# Designing a minibinder against a Streptomyces oxidoreductase

The target is an NAD(P)-dependent oxidoreductase from an unclassified Streptomyces.

Target sequence: MQPFFDVIGSRTWRLGERPEQTNIVKILGNHLIACAIQSLGEAVSLAEGAGVDSGQFVELLTSTLFPGAVYAGYGSMIAERRYQPAGFTTILGRKDLHLALDAATDHDTPLPIGQLLHAVFDQAIADGHGADDWAVIAEQQPRRPPTAKDRDRGIGQPG

Starting binder: MTFDQRLFPLVQKFLAVDSAESTESAKRDLDELDKEADPNDVHAMNLIEWLKVQYEIDKPEFAQ

A model of the two together, with the target as the first chain:
């Protein structure tokens, strides 16, 4: 019967017995994805500034420290500057962030990175990226010069 | 295309569900991909299980 309760992977996880406890775990998982996107964007930007190829950088980290589809997927999007079609839009990402921030308020538990991300998502939407994949927040960082492929995707074009 | 490269768009699809129809579409895609998963690929298997738990796929009722 253990596989029928809150089982993730090879371990049994006790996430809680009430719907609001299960919902908060989902909200926080999504919040951690947003944090990962921001941190990947910062790391890719710095790596490019230091002369490290961002595609190779992402491949290295996601085959070692950060295995799995989420880091590899968003890392690849950021390295390739590929934000259309959106898998999850910036507008929806801000909505999910508001859910996390509301939960933080309800439980008197601050999310300082969440406050930072709020400003980041607001800026991305003000810049016209609301319909792009939410990984587009990485473009607020300095980036390598755009390639022909980037320009075909609308990166570095007048707006 | 690696298995993770196929799984990633599905993760995003689940992030975006907003209706019973979009949820059922994502569940169908997950069921197909799960059939191809290598059971020794622990990270892929754990992520598939995360999606199942978070979106109540294959989760039996407690009164089962």
């Amino acid at each position: 019967m253990q596989p029928f309760f809150d089982v993730i992977g090879s371990r049994t996880w006790r996430l809680g017995e009430r719907p609001e406890q299960t919902n908060i775990v989902k909200i926080l998982g999504n919040h951690l994805i947003a944090c990962a996107i921001q941190s990947l964007g910062e790391a890719v930007s710095l790596a490019e500034g230091a002369g490290v190829d961002s595609g190779q950088f992402v491949e290295l980290l996601t085959s070692t420290l950060f295995p799995g589809a989420v880091y590899a997927g968003y890392g690849s999007m950021i390295a390739e500057r590929r934000y259309q079609p959106a898998g999850f839009t910036t507008i929806l990402g801000r909505k999910d962030l508001h859910l996390a921030l509301d939960a933080a308020t309800d439980h008197d538990t601050p999310l300082p990175i969440g406050q930072l991300l709020h400003a980041v998502f607001d800026q991305a939407i003000a810049d016209g990226h609301g319909a792009d994949d939410w990984a587009v927040i990485a473009e607020q960082q300095p980036r390598r010069p755009p390639t022909a492929k980037d320009r075909d995707r609308g990166i570095g074009q007048p707006g | 295309m690696t298995f993770d490269q196929r799984l990633f768009p599905l993760v995003q699809k689940f992030l975006a569900v907003d209706s019973a129809e979009s949820t059922e579409s994502a569940k169908r895609d997950l069921d197909e991909l799960d059939k191809e998963a290598d059971p020794n690929d622990v990270h892929a298997m754990n992520l598939i299980e995360w999606l199942k738990v978070q979106y109540e796929i294959d989760k039996p009722e407690f009164a089962q």

None of these binders has been made or tested; all structures and binding effects are predictions.

## L7->A/Q54->Y

Binder L7, in helix 1, rests on target A69, and Q54, in helix 3, on target K26. What happens when the first shrinks and the second turns aromatic?

Prediction: The modelled interaction is essentially unchanged, so the start remains the running best. The binder shifts, A7 only grazes target A69, and Y54 adds a hydrogen bond to target N30. Gain and loss may cancel.

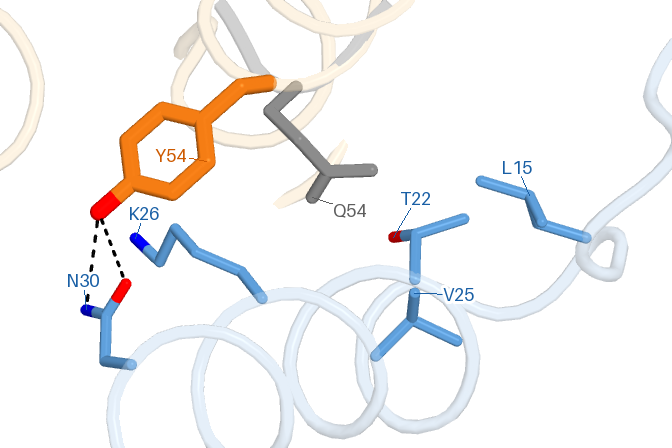
Q54->Y near target K26 and N30, with the old side chain gray, the new one orange and target residues blue. Here and below, any dashes link polar atoms that lie close in one sampled model; some don't hold up in repeat predictions, and the text doesn't count them.

## Q12->A/L15->Q/E49->V/F62->Y

In helix 1, binder Q12 hydrogen-bonds to target Y74 and D133, and L15 meets target N30 and F88. In helix 3, E49 touches target V7 and I8, while F62 has no regular partner. How does replacing them play out?

Prediction: The modelled interaction gets much weaker, and the design is dropped. Q15 bonds to target N30 and Y62 reaches target P3, but alanine cannot make Q12's hydrogen bonds, a plausible cost.

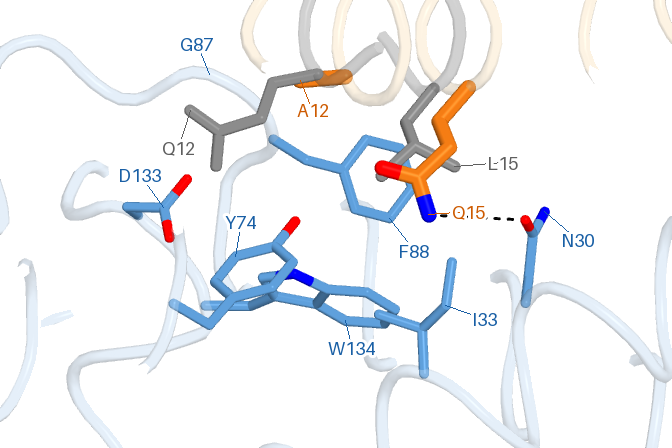
L15->Q and Q12->A near target N30, Y74, F88 and D133.

## Q12->S/Y55->R/F62->K

Binder Y55 lies against target K26, and F62 is free. Can both turn positive while serine takes Q12's place by target Y74 and D133?

Prediction: The effect is strongly negative, so the start stays. The binder cannot be placed reliably. Serine may be too short, and target K26 may repel arginine.

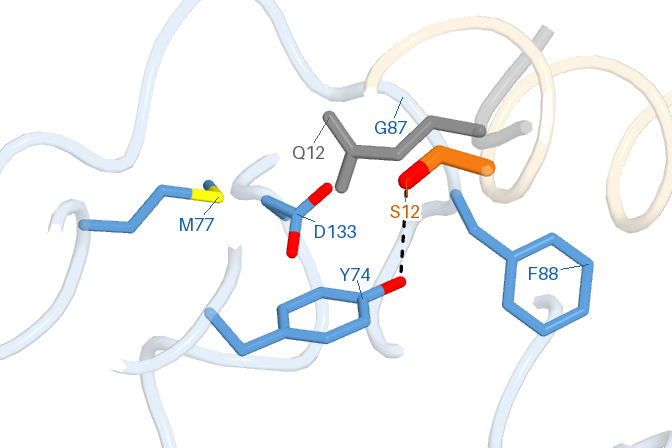
Q12->S near target Y74 and D133.

## L7->D/P60->A

Binder L7 touches target A69, while P60 in helix 3 makes no lasting contact. What do aspartate and alanine bring?

Prediction: The pair is predicted to be helpful and gives a new running best. In a shifted pose, A60 meets target F5, binder L15 reaches target W134, and E49 bonds to target S10's backbone. D7 only brushes target A69. Removing proline may steady helix 3, though neither substitution is tested alone.

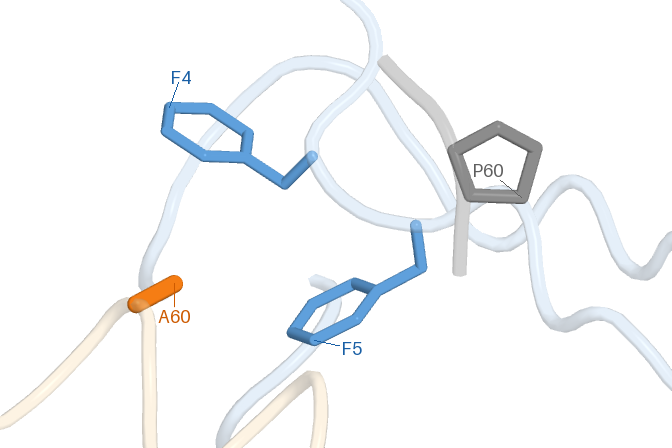
P60->A near target F4 and F5, with the old binder overlaid on the new pose.

## Q12->W/L15->F

Binder Q12 bonds to target Y74 and D133, and L15 nestles against target N30, F88 and W134. Do aromatic side chains suit these neighbors?

Prediction: Modelled binding weakens sharply, and neither is kept. No dependable pose emerges; the rings may crowd the site while sacrificing glutamine's hydrogen bonds.

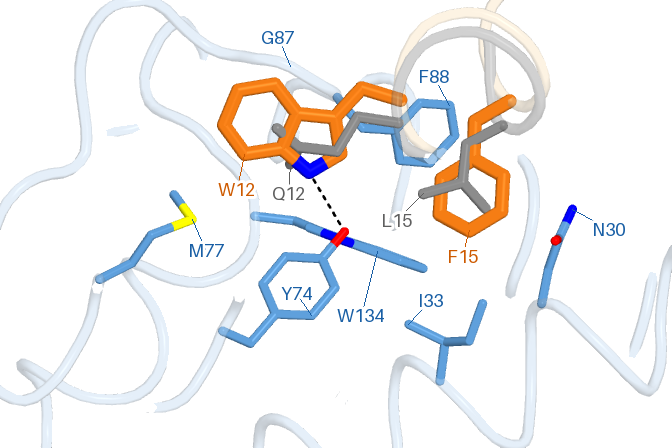
Q12->W and L15->F near target Y74, F88 and W134.

## A16->R/K52->E/Q54->I

Binder A16 in helix 1 touches target F88. In helix 3, K52 skims target V7 through G9, and Q54 leans on target K26. What follows from changing all three?

Prediction: The modelled interaction gets stronger, making this the running best. R16 bonds to target G87's backbone, I54 lies against target K26, and E52 stays peripheral. Binder E49 trades its backbone bond with target S10 for a salt bridge to target R11. Arginine's reach and isoleucine's fit against lysine's hydrocarbon stem may both contribute.

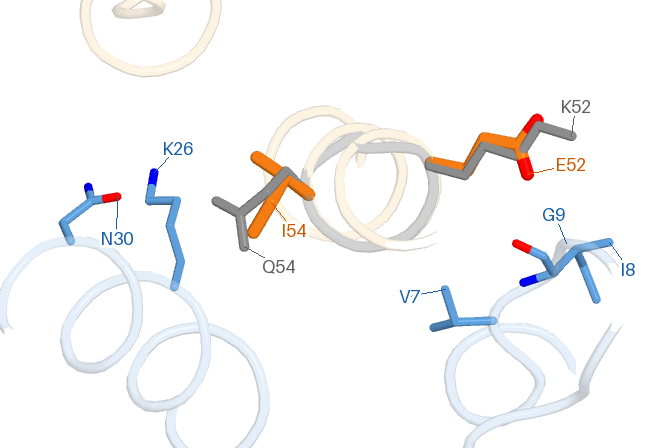
K52->E and Q54->I near target I8, G9 and K26.

## R16->V/E52->L/I57->L

Binder R16 bonds to target G87, E52 grazes target I8 and G9, and I57 in helix 3 fits against target T22, V25 and K26. How does a more hydrophobic set fare?

Prediction: It is predicted to be very harmful and is discarded. V16 touches target F88 but lacks the backbone bond, one possible cause. L52 stays marginal and L57 keeps isoleucine's partners, so the contacts explain the drop only partly.

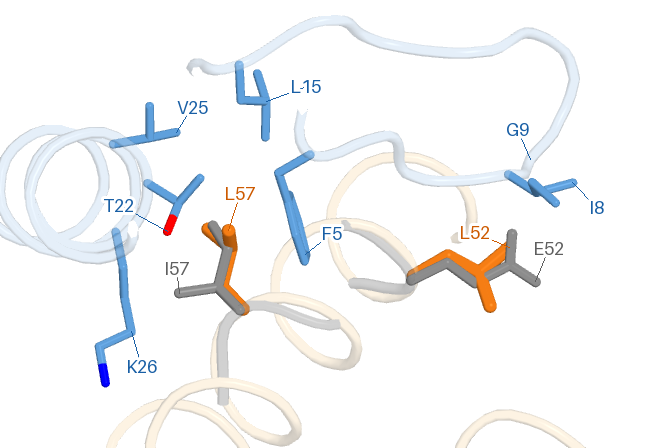
I57->L and E52->L near target I8, T22, V25 and K26.

## E49->A/E52->R/E61->R

Binder E49 bonds to target S10, R11 and W13, E52 is peripheral, and E61 forms a salt bridge with target K26. What if helix 3 gives up these acids?

Prediction: The computed effect is large and negative, so the glutamates stay. A49 loses the polar network, and R61 puts positive charge beside target K26. Both probably hurt.

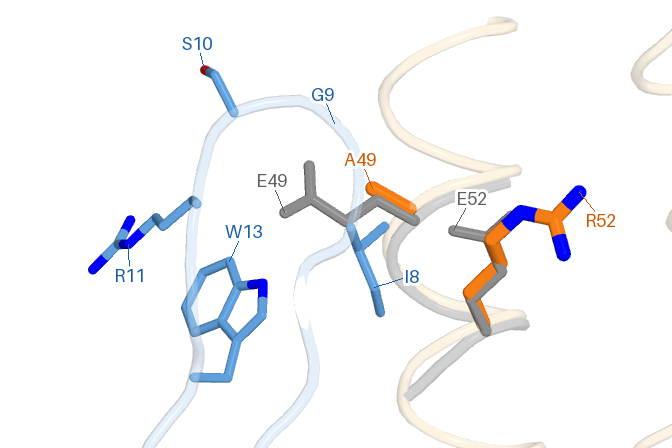
E49->A and E52->R near target I8, S10, R11 and W13.

## Q12->S/I54->L/I57->N

Binder I54 and I57 both touch target K26, with I57 also covering target T22 and V25. Does a polar residue suit position 57, alongside leucine at 54 and a shortened link from position 12 to target Y74 and D133?

Prediction: The modelled interaction gets far weaker, and the running best stands. L54 still meets target K26. N57 bonds to target N23's backbone, which probably cannot repay its lost packing and Q12's missing bonds.

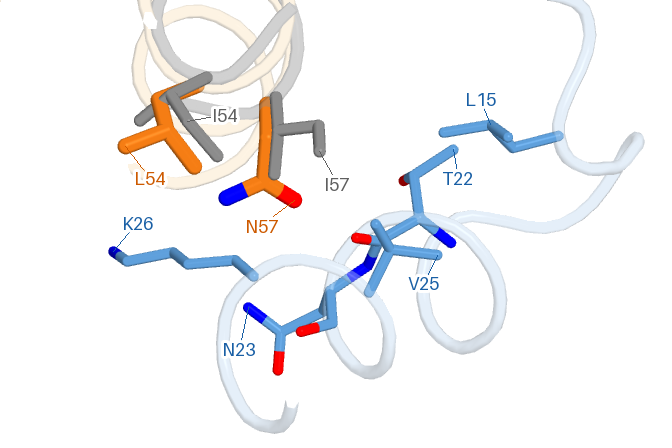
I57->N and I54->L near target T22, N23, V25 and K26.

## V53->H/D58->Q/A60->L

Along helix 3, binder V53 rests on target W13, D58 pairs with target K26, and A60 now has no stable contact. What do larger side chains do here?

Prediction: They are expected to be very harmful and are left behind. H53 leaves target W13, neutral Q58 cannot form the salt bridge, and L60 finds no partner. Lost packing and charge pairing are likely reasons.

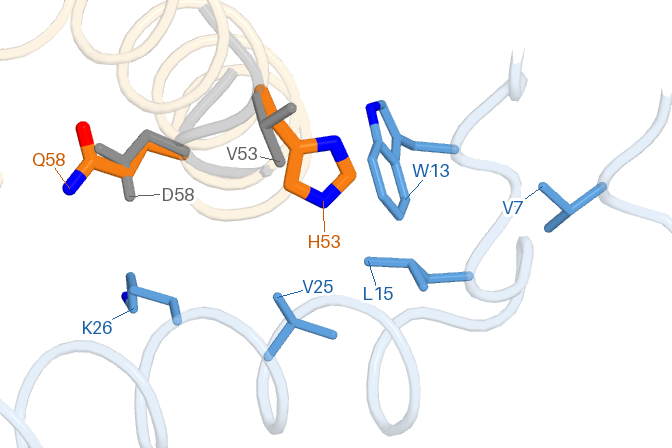
V53->H and D58->Q near target W13 and K26.

## F8->Y/V11->L/D58->E

In helix 1, binder F8 sits against target A69, G73, Y74 and M77, and V11 brushes target A69 and V70. Binder D58 pairs with target K26. Is there room for a conservative enlargement of each?

Prediction: Computed binding falls steeply, and the design is dropped. With no trustworthy pose, one can only suspect that tyrosine's hydroxyl or leucine's bulk upsets a snug fit.

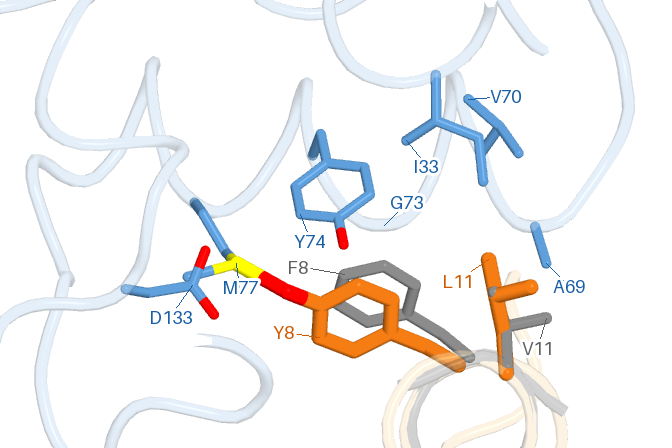
F8->Y and V11->L near target A69, V70, Y74 and M77.

## D7->L/P9->A/H43->P/E52->K

In helix 1, binder D7 touches target A69 and P9 has no partner. In helix 3, H43 meets target P67 and E52 skims target I8 and G9. What comes of two reversions, one proline removed and another added?

Prediction: The predicted effect is positive, and all four enter the running best. L7 and P43 keep those partners, while A9 and K52 contribute little contact. Binder F8 and V11 settle onto target V70, and binder L47 onto target A69. A nonpolar position 7 and a more regular helix 1 may tighten this patch.

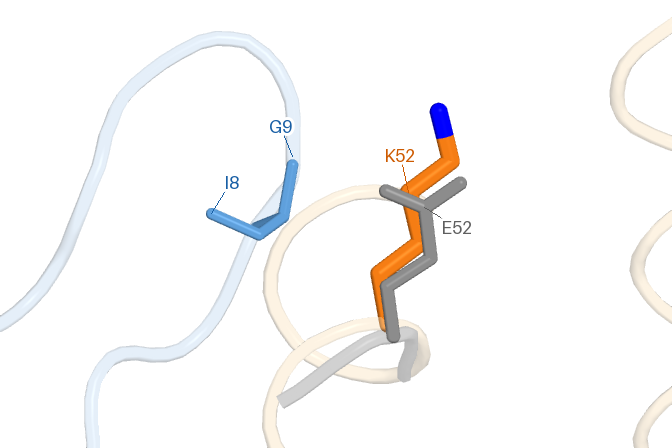
E52->K near target I8 and G9.

## Q12->T/I57->S/E61->N

Binder Q12 bonds to target Y74 and D133, I57 covers target L15, T22, V25 and K26, and E61 pairs with that lysine. Can smaller polar residues do these jobs?

Prediction: A much weaker modelled interaction rules the design out. S57 bonds to target T22's backbone, but the hydrophobic packing, Q12's bonds and E61's salt bridge all disappear, probably compounding the damage.

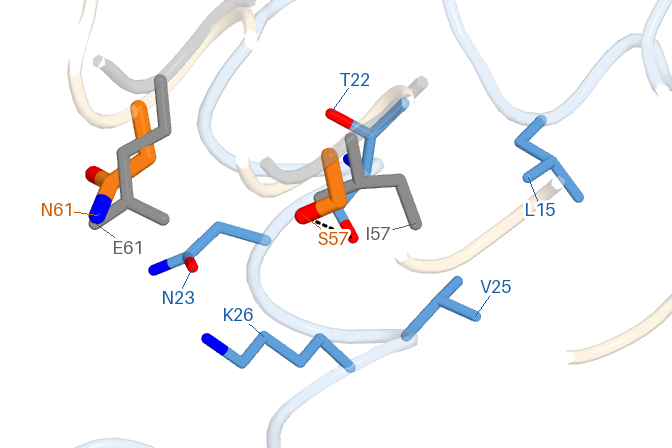
I57->S and E61->N near target T22, N23, V25 and K26.

## F8->K/A60->V/E61->F

Binder F8 occupies the patch around target V70, Y74 and M77, A60 grazes target F5, and E61 pairs with target K26. What if charge and hydrophobicity are redistributed?

Prediction: The expected effect is strongly negative, and nothing carries forward. The pose is uncertain, but burying lysine in a nonpolar patch and removing a salt bridge would both be costly.

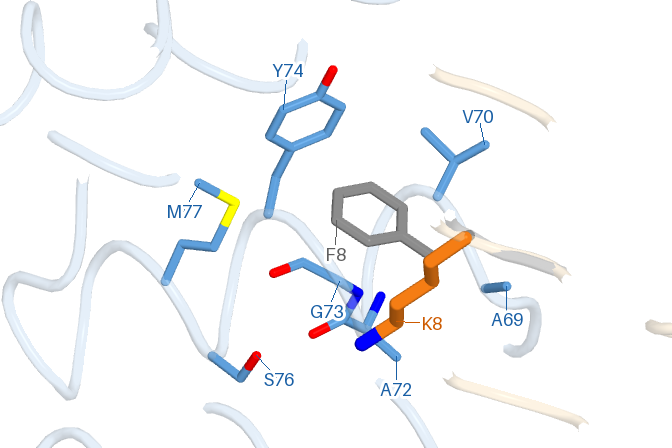
F8->K, overlaid on the earlier pose, near target V70, Y74 and M77.

## A9->L/Q12->M/S22->T/A63->P

Binder A9, S22 and A63, in helices 1, 2 and 3 respectively, have no persistent target contact. As they change, can methionine stand in for Q12 at target Y74 and D133?

Prediction: The modelled interaction gets weaker, so the running best holds. Of the new residues, only M12 touches the target, at G87. It resembles glutamine in size but lacks the amide, suggesting that hydrogen bonding matters here.

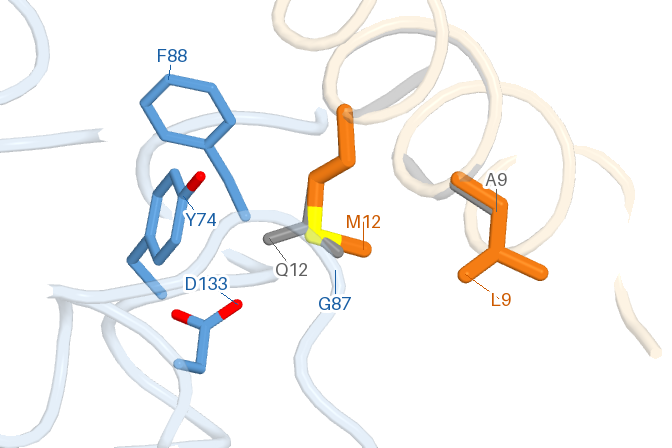
Q12->M and A9->L near target Y74, G87 and D133.

## L7->F/R16->K/E49->I

Binder L7 touches target A69, R16 bonds to target G87, and E49 bonds to target S10 and W13. How do two related residues and a hydrophobic replacement for the acid perform?

Prediction: The set is predicted to be very harmful and is not kept. F7 and K16 preserve those contacts. I49 lies against target I8 and W13 without hydrogen bonds, and binder P43 and L47 lose packing, suggesting a loosened helix 3.

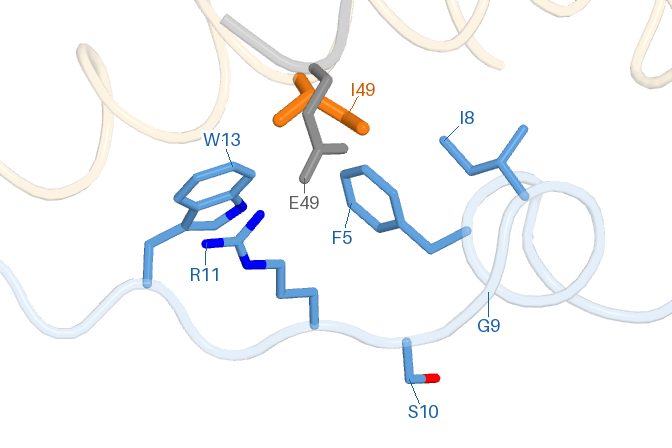
E49->I near target I8, S10 and W13.

## F8->L/I54->P/I57->L/D58->N

Binder F8 fills the patch by target Y74 and M77, while binder I54, I57 and D58 gather around target K26. What happens when both sites change?

Prediction: Modelled binding is far weaker, and the design is set aside. No reliable placement is found. Proline may disrupt helix 3, adding to the loss of F8's ring and D58's charge.

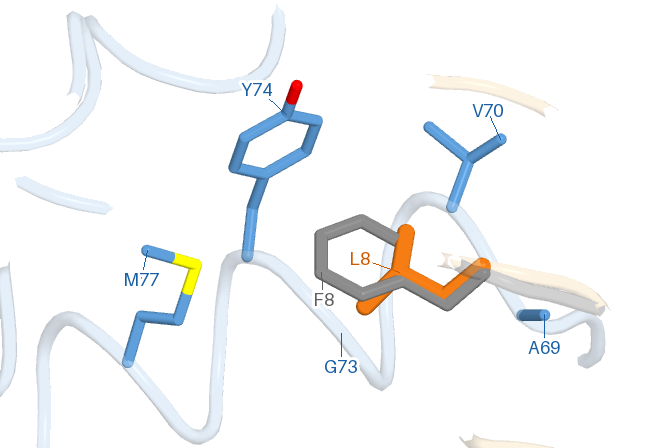
F8->L, overlaid on the earlier pose, near target V70, Y74 and M77.

## V11->T/E49->Q/D58->W

Binder V11 rests on target V70, E49 bonds to target S10 and W13, and D58 pairs with target K26. What results from a polar position 11 and two neutralized acids?

Prediction: The computed effect is negative, leaving the running best in place. T11 only grazes target V70. Q49 touches target W13 and W58 touches target K26, but packing apparently cannot replace the acids' polar bonds.

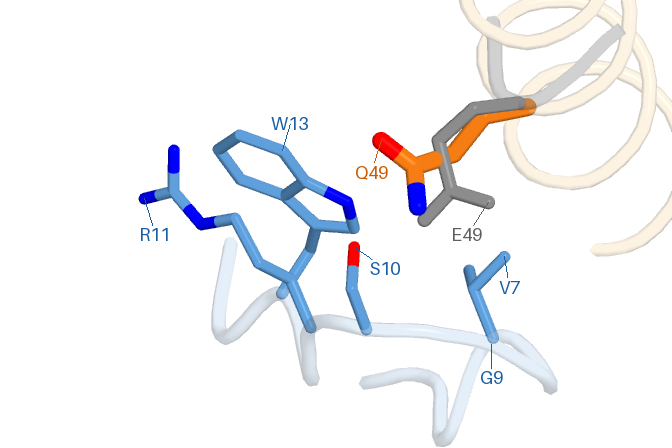
E49->Q near target S10 and W13.

## What this target wants from a binder

The best design overall comes from D7->L/P9->A/H43->P/E52->K. Its net substitutions are P9->A/A16->R/H43->P/Q54->I/P60->A. Its interface is modelled with confidence, and its predicted interaction is much stronger than the start's.

Final binder: MTFDQRLFALVQKFLRVDSAESTESAKRDLDELDKEADPNDVPAMNLIEWLKVIYEIDKAEFAQ

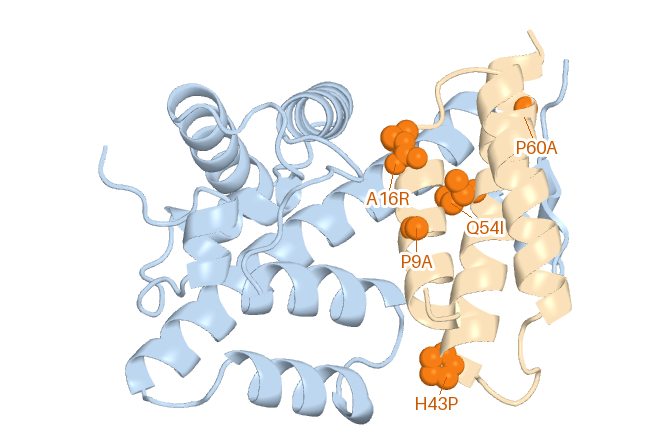
The final complex, with the target pale blue, the binder pale orange and side chains that differ from the start as orange spheres.

Substitutions always come in groups here, so individual roles remain inferences. On binder helix 1, the predictions favor F8 against target A69, V70, G73, Y74 and M77, supported by nonpolar L7, V11 and L15. They also favor Q12's amide for target Y74 and D133, and R16 reaching target G87's backbone.

On binder helix 3, they favor E49 bonding to target S10 and W13, with V53 against that tryptophan. Around target K26, they favor hydrophobic I54 and I57 for its stem and acidic D58 and E61 for its charge.

The predictions argue against replacing binder F8, Q12, E49 or I57, even with similar residues, placing positive charge beside target K26, or trading established polar bonds for bulk. Proline appears to depend on position: the favored binder has it at 43 and alanine instead at 9 and 60.